# Mutations in a nanobody designed against an ASCH domain-containing protein

The target is an ASCH domain-containing protein: MIYKAISLKQPWANLVASGKKAIETRKWKTNYRGDLVICSSKKPDIHPAGYALCIAELYHIEPMKKNHERHACIKVYPGAYSWFLKNIRPISPIIPVKGQLGIFDLKL

The starting nanobody, numbered sequentially along its chain, is: QLQLVETGGGLVKPGGSLRLSCVVSGFDIRIYAMAWVRQAPGKELEWVSDIFGILGETYYADSVKGRFTISTDNAKNTLYLQMSSLKPEDTAVYYCARALRLRFGVYDYWGQGTQVTVSS

All structures and outcomes described here are computed predictions about the interface, not measurements.

## I31F and L55F

The starting nanobody serves as the first template. Its Ile31, in CDR1, rests against target Asn14 and Leu15 and makes a backbone hydrogen bond to Asn14, while its Leu55, in CDR2, touches target Ile94. Swapping in phenylalanine at both positions is predicted to leave a far weaker binder. No reliable bound arrangement emerges, and the template stays. One or both rings may be too bulky for sites that accommodate branched aliphatic side chains.

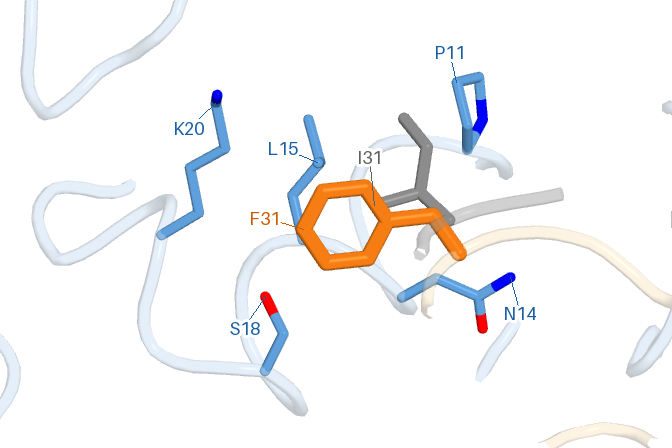
I31F is shown near target Pro11, Asn14, Leu15, Ser18 and Lys20, with the old side chain gray, the new one orange and target residues blue. Each close-up shows one of several predicted models, with close polar atoms joined by dashes; only those that persist from model to model count as bonds in the text.

## I54L and F104P

Binder Ile54, in CDR2, lies against Asn14 and Ser18 on a target helix, whereas Phe104, in CDR3, has no persistent contact. With I54L and F104P, predicted binding comes out stronger than for the template, and both mutations are carried forward.

Leu54 keeps both contacts and adds target Ala17, although binder Phe52 loses touch with target Asn14. Leucine branches farther from the backbone than isoleucine and may fit the helix surface better. Pro104 makes no steady contact either, but could restrain its loop, so the gain cannot be assigned to one mutation.

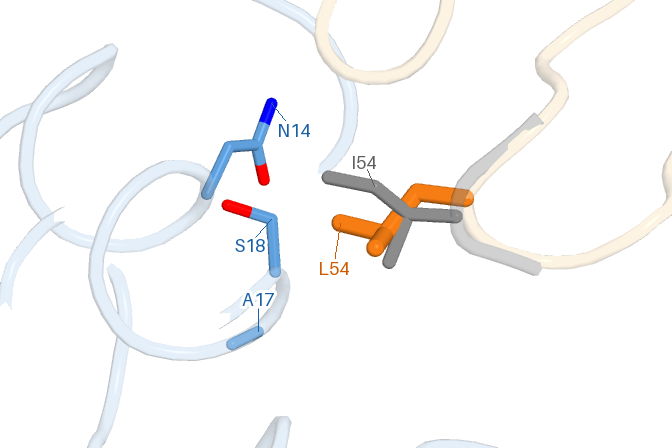
I54L is shown with target Asn14, Ala17 and Ser18.

## I31Y and L54F

Binder Ile31 and Leu54 share the target helix, the first at Asn14 and Leu15, the second at Asn14, Ala17 and Ser18. Making both aromatic is instructive because it greatly impairs predicted binding. The mutant cannot be placed on the target with confidence and is set aside. Two larger side chains may crowd a helix that offers little room.

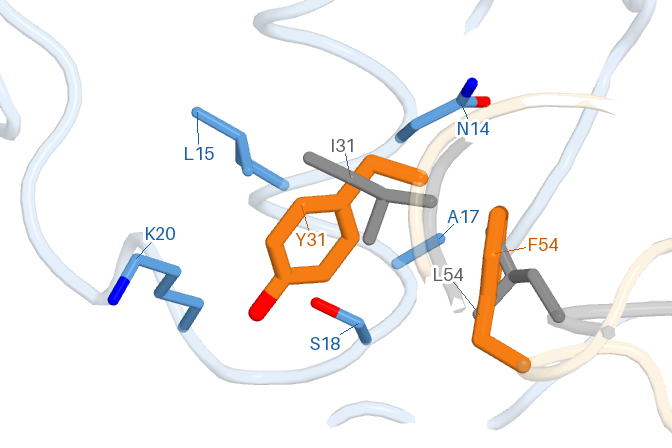
I31Y and L54F are shown with target Asn14, Leu15, Ala17, Ser18 and Lys20.

## D28S and R101E

Asp28 in CDR1 forms a salt bridge with target Lys20, and Arg101 in CDR3 forms one with target Asp45 while also lying against it. If the binder takes on D28S and R101E, its engagement is expected to be severely impaired. The template is kept. There is no dependable complex to inspect, but the charge reversal is a plausible cause, since Glu101 would face another carboxylate.

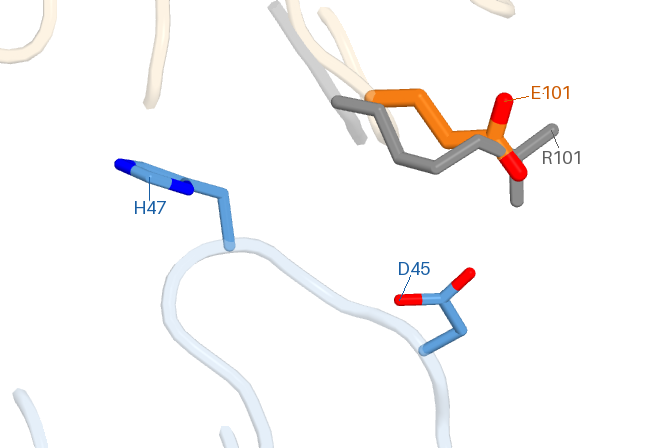
R101E, laid onto the template's pose, is shown with target Asp45 and His47.

## R30N and I31Y

In CDR1, Arg30 touches target Ser18 and hydrogen-bonds to its backbone, next to Ile31 on target Asn14 and Leu15. Computed binding by the R30N and I31Y mutant trails that of the template by a wide margin. Its position on the target is uncertain, and neither mutation is retained. Tyrosine at 31 has now fared badly with two different partners, which suggests a poor fit there without proving it.

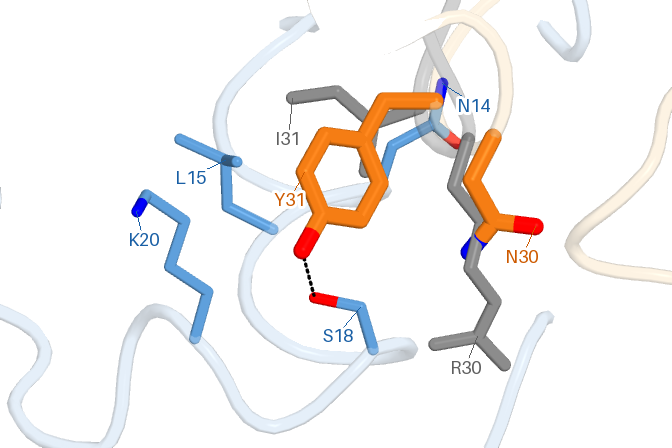
I31Y and R30N are shown with target Asn14, Leu15, Ser18 and Lys20.

## I31H and L54S

Binder Ile31 and Leu54, which both touch target Asn14, here become polar. In this mutant, the modelled hold on the target is much weaker. No convincing binding mode is found, and the template stands. Histidine's flat ring and serine's short side chain probably cannot reproduce the aliphatic surface that covers the helix.

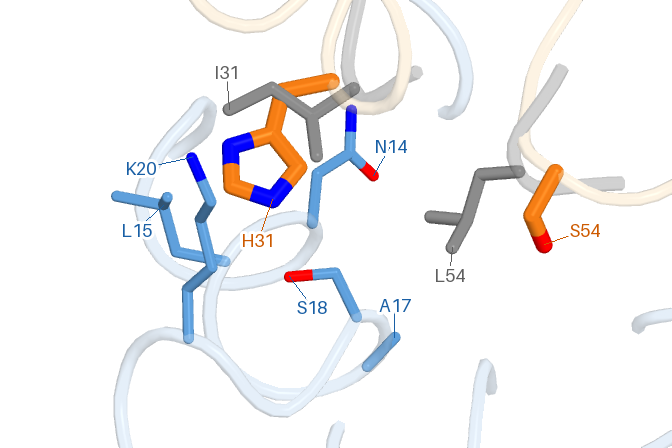
I31H and L54S, overlaid on the template's pose, appear with target Asn14, Leu15, Ala17, Ser18 and Lys20.

## I31N and R101N

Asparagine replaces both binder Ile31, on the target helix, and binder Arg101, paired with target Asp45. The exchange is predicted to leave a much poorer binder, and it is not adopted. The new contacts are unresolved. A short, neutral amide would offer less nonpolar surface at the first site and no ion pair at the second, and either deficit could matter.

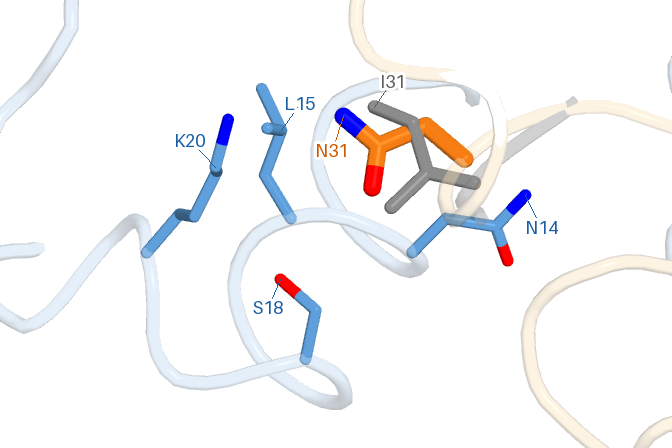
I31N, placed on the template's pose, appears with target Asn14, Leu15, Ser18 and Lys20.

## L55G and E57D

In CDR2, Leu55 meets target Ile94 and Glu57 hydrogen-bonds to target His47. With L55G and E57D, computed binding comes out far below that of the template, which remains in place. The mutant has no well-defined orientation on the target. Glycine presumably gives up the hydrophobic contact and loosens the loop, while aspartate, one methylene shorter, may not reach the histidine.

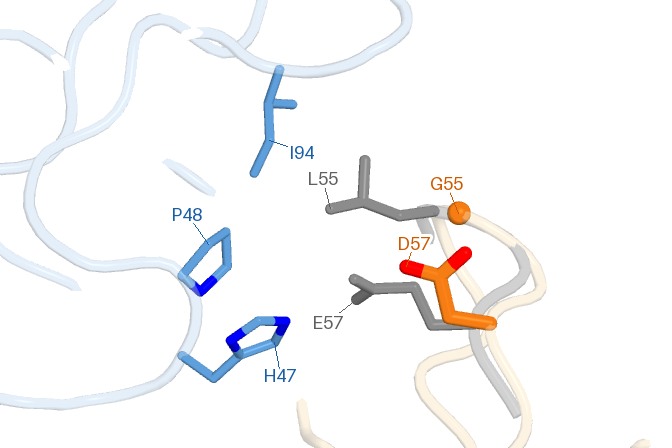
E57D and L55G, laid onto the template's pose, appear with target His47, Pro48 and Ile94.

## D28Q and R101H

Binder Asp28 and Arg101 pair with the opposite charges of target Lys20 and Asp45. Changing them to glutamine and histidine deserves attention because it sharply reduces predicted binding. The mutant is dropped, but its contacts can be read: Gln28 still touches target Lys20 and His101 still touches target Asp45, though neither forms a salt bridge. Together with the earlier mutations of binder Arg101, this suggests that contact with target Asp45 is not enough without a well-placed positive charge.

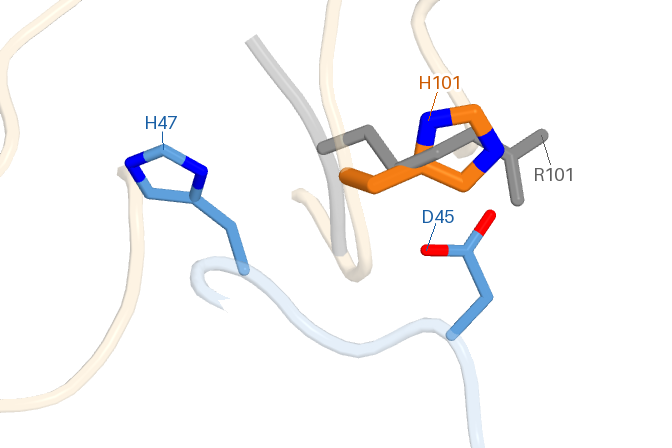
R101H is shown with target Asp45 and His47.

## I31Y and R101L

This mutant puts a ring where binder Ile31 meets target Asn14 and Leu15, and a hydrocarbon where binder Arg101 meets target Asp45. If the binder takes on both, its predicted engagement falls steeply, so the template is unchanged. No trustworthy complex results. Leucine cannot complement an acidic partner, and tyrosine may again be the wrong shape for the helix.

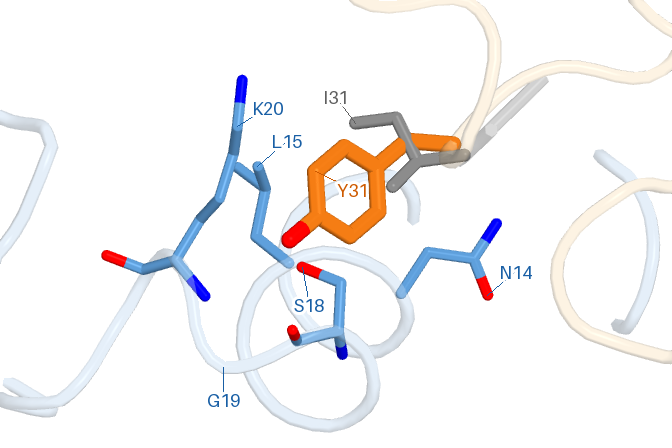
I31Y, overlaid on the template's pose, appears with target Asn14, Leu15, Ser18, Gly19 and Lys20.

## E57N and L102Y

Target His47 receives a hydrogen bond from binder Glu57 and a packing contact from Leu102 in CDR3. Predicted binding by the E57N and L102Y mutant lags far behind that of the template, and the pair is discarded. Disturbing two neighbours of the same histidine may be responsible, but the bound geometry is too uncertain to tell.

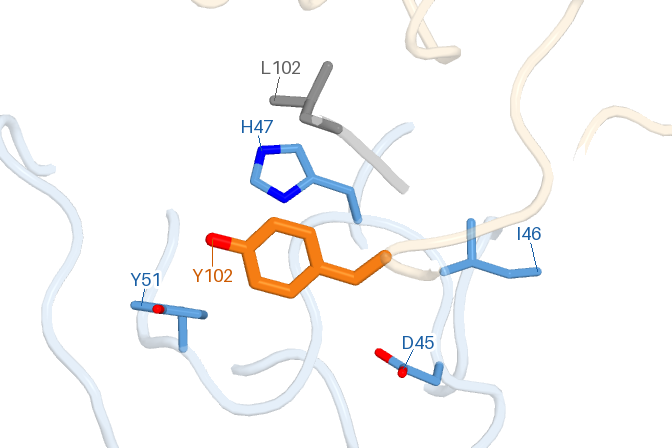
L102Y, placed on the template's pose, appears with target Asp45, Ile46, His47 and Tyr51.

## Y32Q and L100N

Tyr32 in CDR1 rests on target Pro11. Leu100 in CDR3 touches target Ile46 and shares a main-chain hydrogen bond with target His47. In the Y32Q and L100N mutant, the computed hold is far weaker, and the template is retained. No settled arrangement is found. Amides are probably poor partners for proline and isoleucine, and losing that packing could also unseat the main-chain bond.

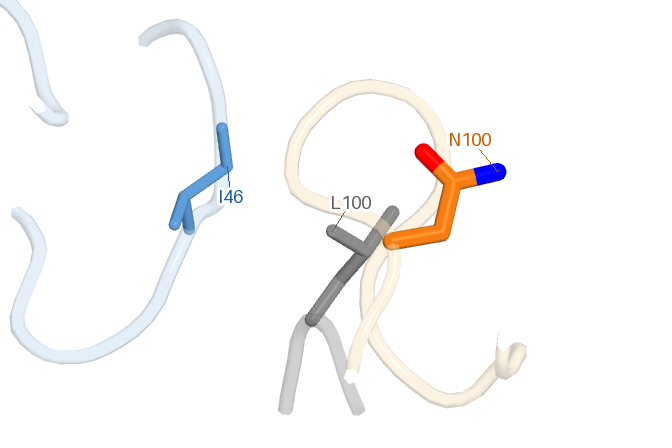
L100N, laid onto the template's pose, appears with target Ile46.

## I31D and R101K

Binder Ile31, against target Asn14 and Leu15, becomes acidic, while binder Arg101, opposite target Asp45, stays basic. Swapping in I31D and R101K is expected to leave a far weaker binder, and neither is kept. The model gives no reliable contacts. Burying a carboxylate beside a leucine would likely be costly by itself, so this mutant does not settle whether lysine can stand in for arginine.

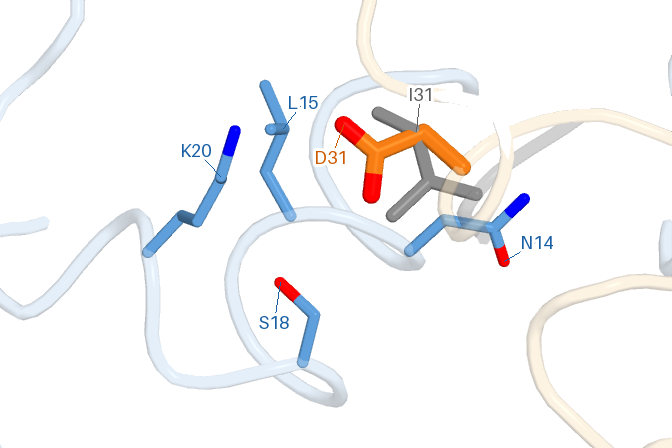
I31D, overlaid on the template's pose, appears with target Asn14, Leu15, Ser18 and Lys20.

## I31T and R101A

Threonine now replaces binder Ile31 on the target helix, and alanine replaces binder Arg101 at target Asp45. With these mutations, modelled binding comes out much weaker than for the template, which stays. The mutant finds no clear seat on the target. Threonine preserves isoleucine's branching but has less nonpolar surface, and alanine cannot form the salt bridge; either or both may explain the loss.

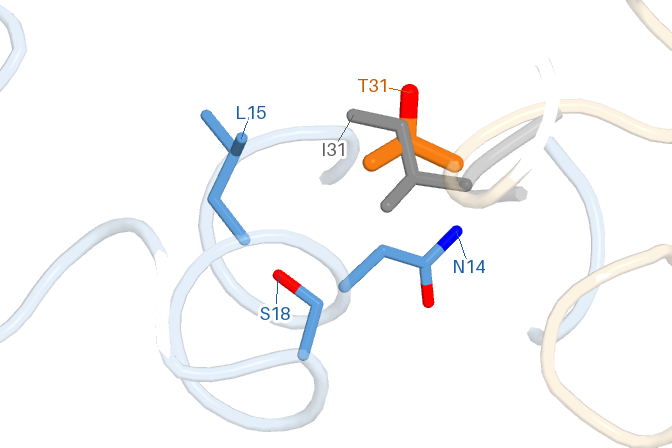
I31T, placed on the template's pose, appears with target Asn14, Leu15 and Ser18.

## R30F and E57V

Binder Arg30 hydrogen-bonds to the backbone of target Ser18, and binder Glu57 to target His47. Making both nonpolar is informative because it impairs predicted binding, though less drastically than the preceding mutations do. The template is kept.

Phe30 still lies against target Ser18 but lacks the hydrogen bond, and Val57 makes no lasting contact. The lost link to target His47 is a plausible contributor. Because a complex is still predicted without it, that link alone probably does not explain the larger losses in other mutants at position 57.

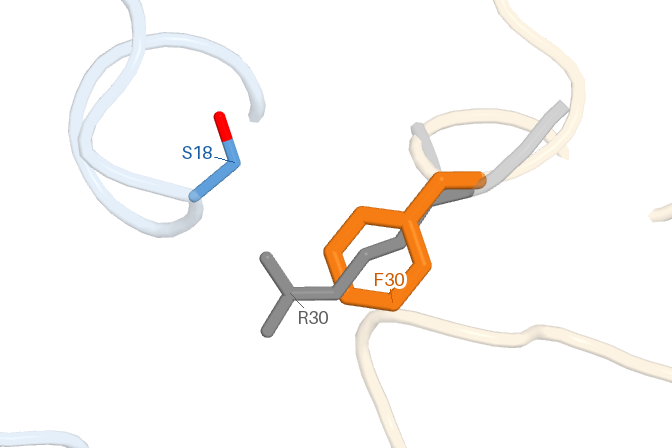
R30F is shown with target Ser18.

## D28E and L102N

Binder Asp28, paired with target Lys20, gains a methylene, and binder Leu102, beside target His47, becomes an amide. If the binder takes on D28E and L102N, its engagement is predicted to be greatly diminished, and the template carries on without them. No confident geometry is available. Since glutamate keeps the charge, suspicion leans toward the lost leucine, although the two effects are not separated.

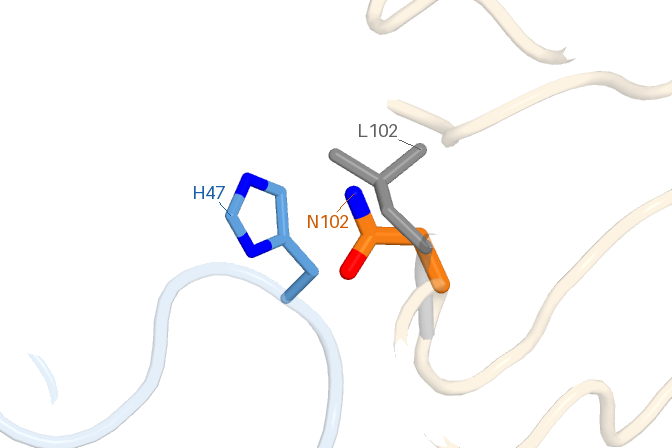
L102N, laid onto the template's pose, appears with target His47.

## D28W and R30H

In CDR1, Asp28 makes the salt bridge to target Lys20, and Arg30 touches and hydrogen-bonds to target Ser18. Predicted binding by the D28W and R30H mutant surpasses that of the template, and it becomes the new template.

Trp28 lies against target Lys20, while His30 only grazes target Ser18. Both polar links are gone, so neither appears essential. A broad indole ring can cover the methylenes of a lysine, which may more than repay the loss of a salt bridge. A contribution from His30 cannot be excluded.

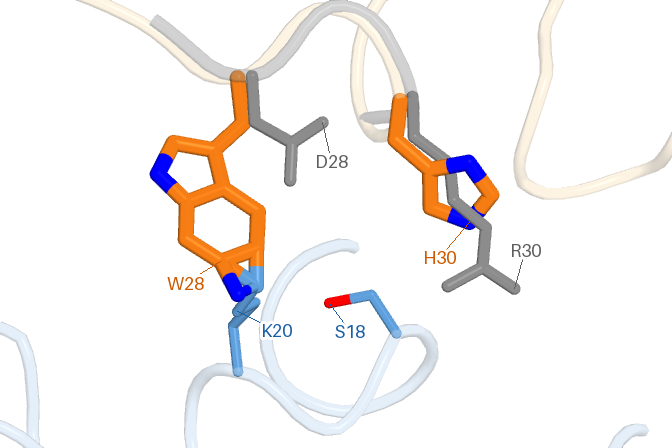
D28W and R30H are shown with target Ser18 and Lys20.

## E57I and R101H

Binder Glu57 and Arg101 make polar links to one target loop, at His47 and Asp45 respectively. In the E57I and R101H mutant, the predicted hold is far weaker, and neither mutation is carried forward. The complex is poorly defined. Isoleucine's side chain cannot hydrogen-bond and histidine is short and mostly neutral, so both links are probably lost.

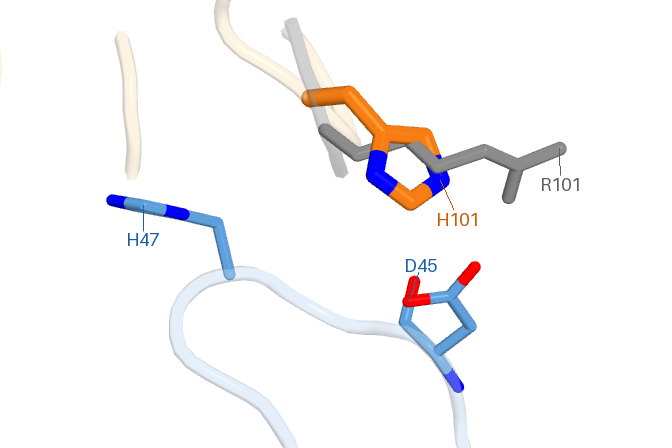
R101H is shown beside target Asp45 and His47.

## What the target asks of a binder

The best design carries D28W, R30H, I54L and F104P and is predicted to bind far better than the starting nanobody.

Its sequence is: QLQLVETGGGLVKPGGSLRLSCVVSGFWIHIYAMAWVRQAPGKELEWVSDIFGLLGETYYADSVKGRFTISTDNAKNTLYLQMSSLKPEDTAVYYCARALRLRPGVYDYWGQGTQVTVSS

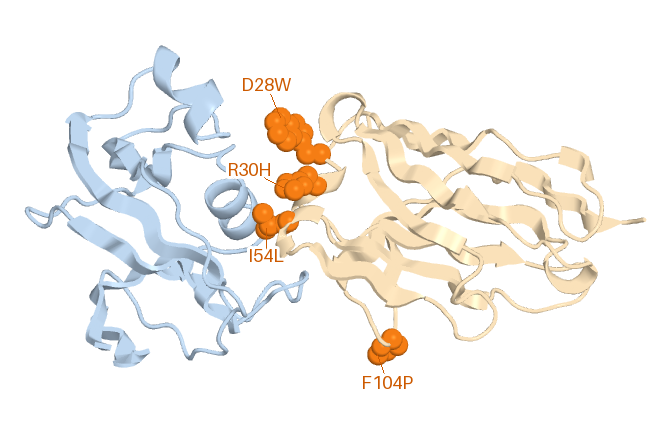
The whole final complex is shown with the target pale blue, the binder pale orange and the side chains that differ from the start as orange spheres.

Along the target helix from Asn14 to Ser18, the predictions favor medium-sized aliphatic side chains: isoleucine at binder position 31 and leucine at 54. Next to this helix, target Lys20 does not require an acidic partner and accepts tryptophan at binder position 28, while position 30 need not supply a hydrogen bond.

At the target loop from Asp45 to Pro48, they favor specific polar partners: binder Arg101 for Asp45, and binder Glu57 and the backbone of Leu100 for His47. Nonpolar contacts complete the interface, with binder Tyr32 on target Pro11, Phe52 on target His47 and Pro48, Leu55 on target Ile94, and Leu100 on target Ile46. Binder Leu102 is not among the final contacts, but both mutants that replace it fare badly.

The predictions disfavor aromatic or polar residues at binder positions 31 and 54, replacement of Arg101 or Glu57, and removal of the surrounding nonpolar side chains. Every mutant contains two mutations, so these preferences are inferences, best supported at positions 31 and 101, where many different pairings point the same way.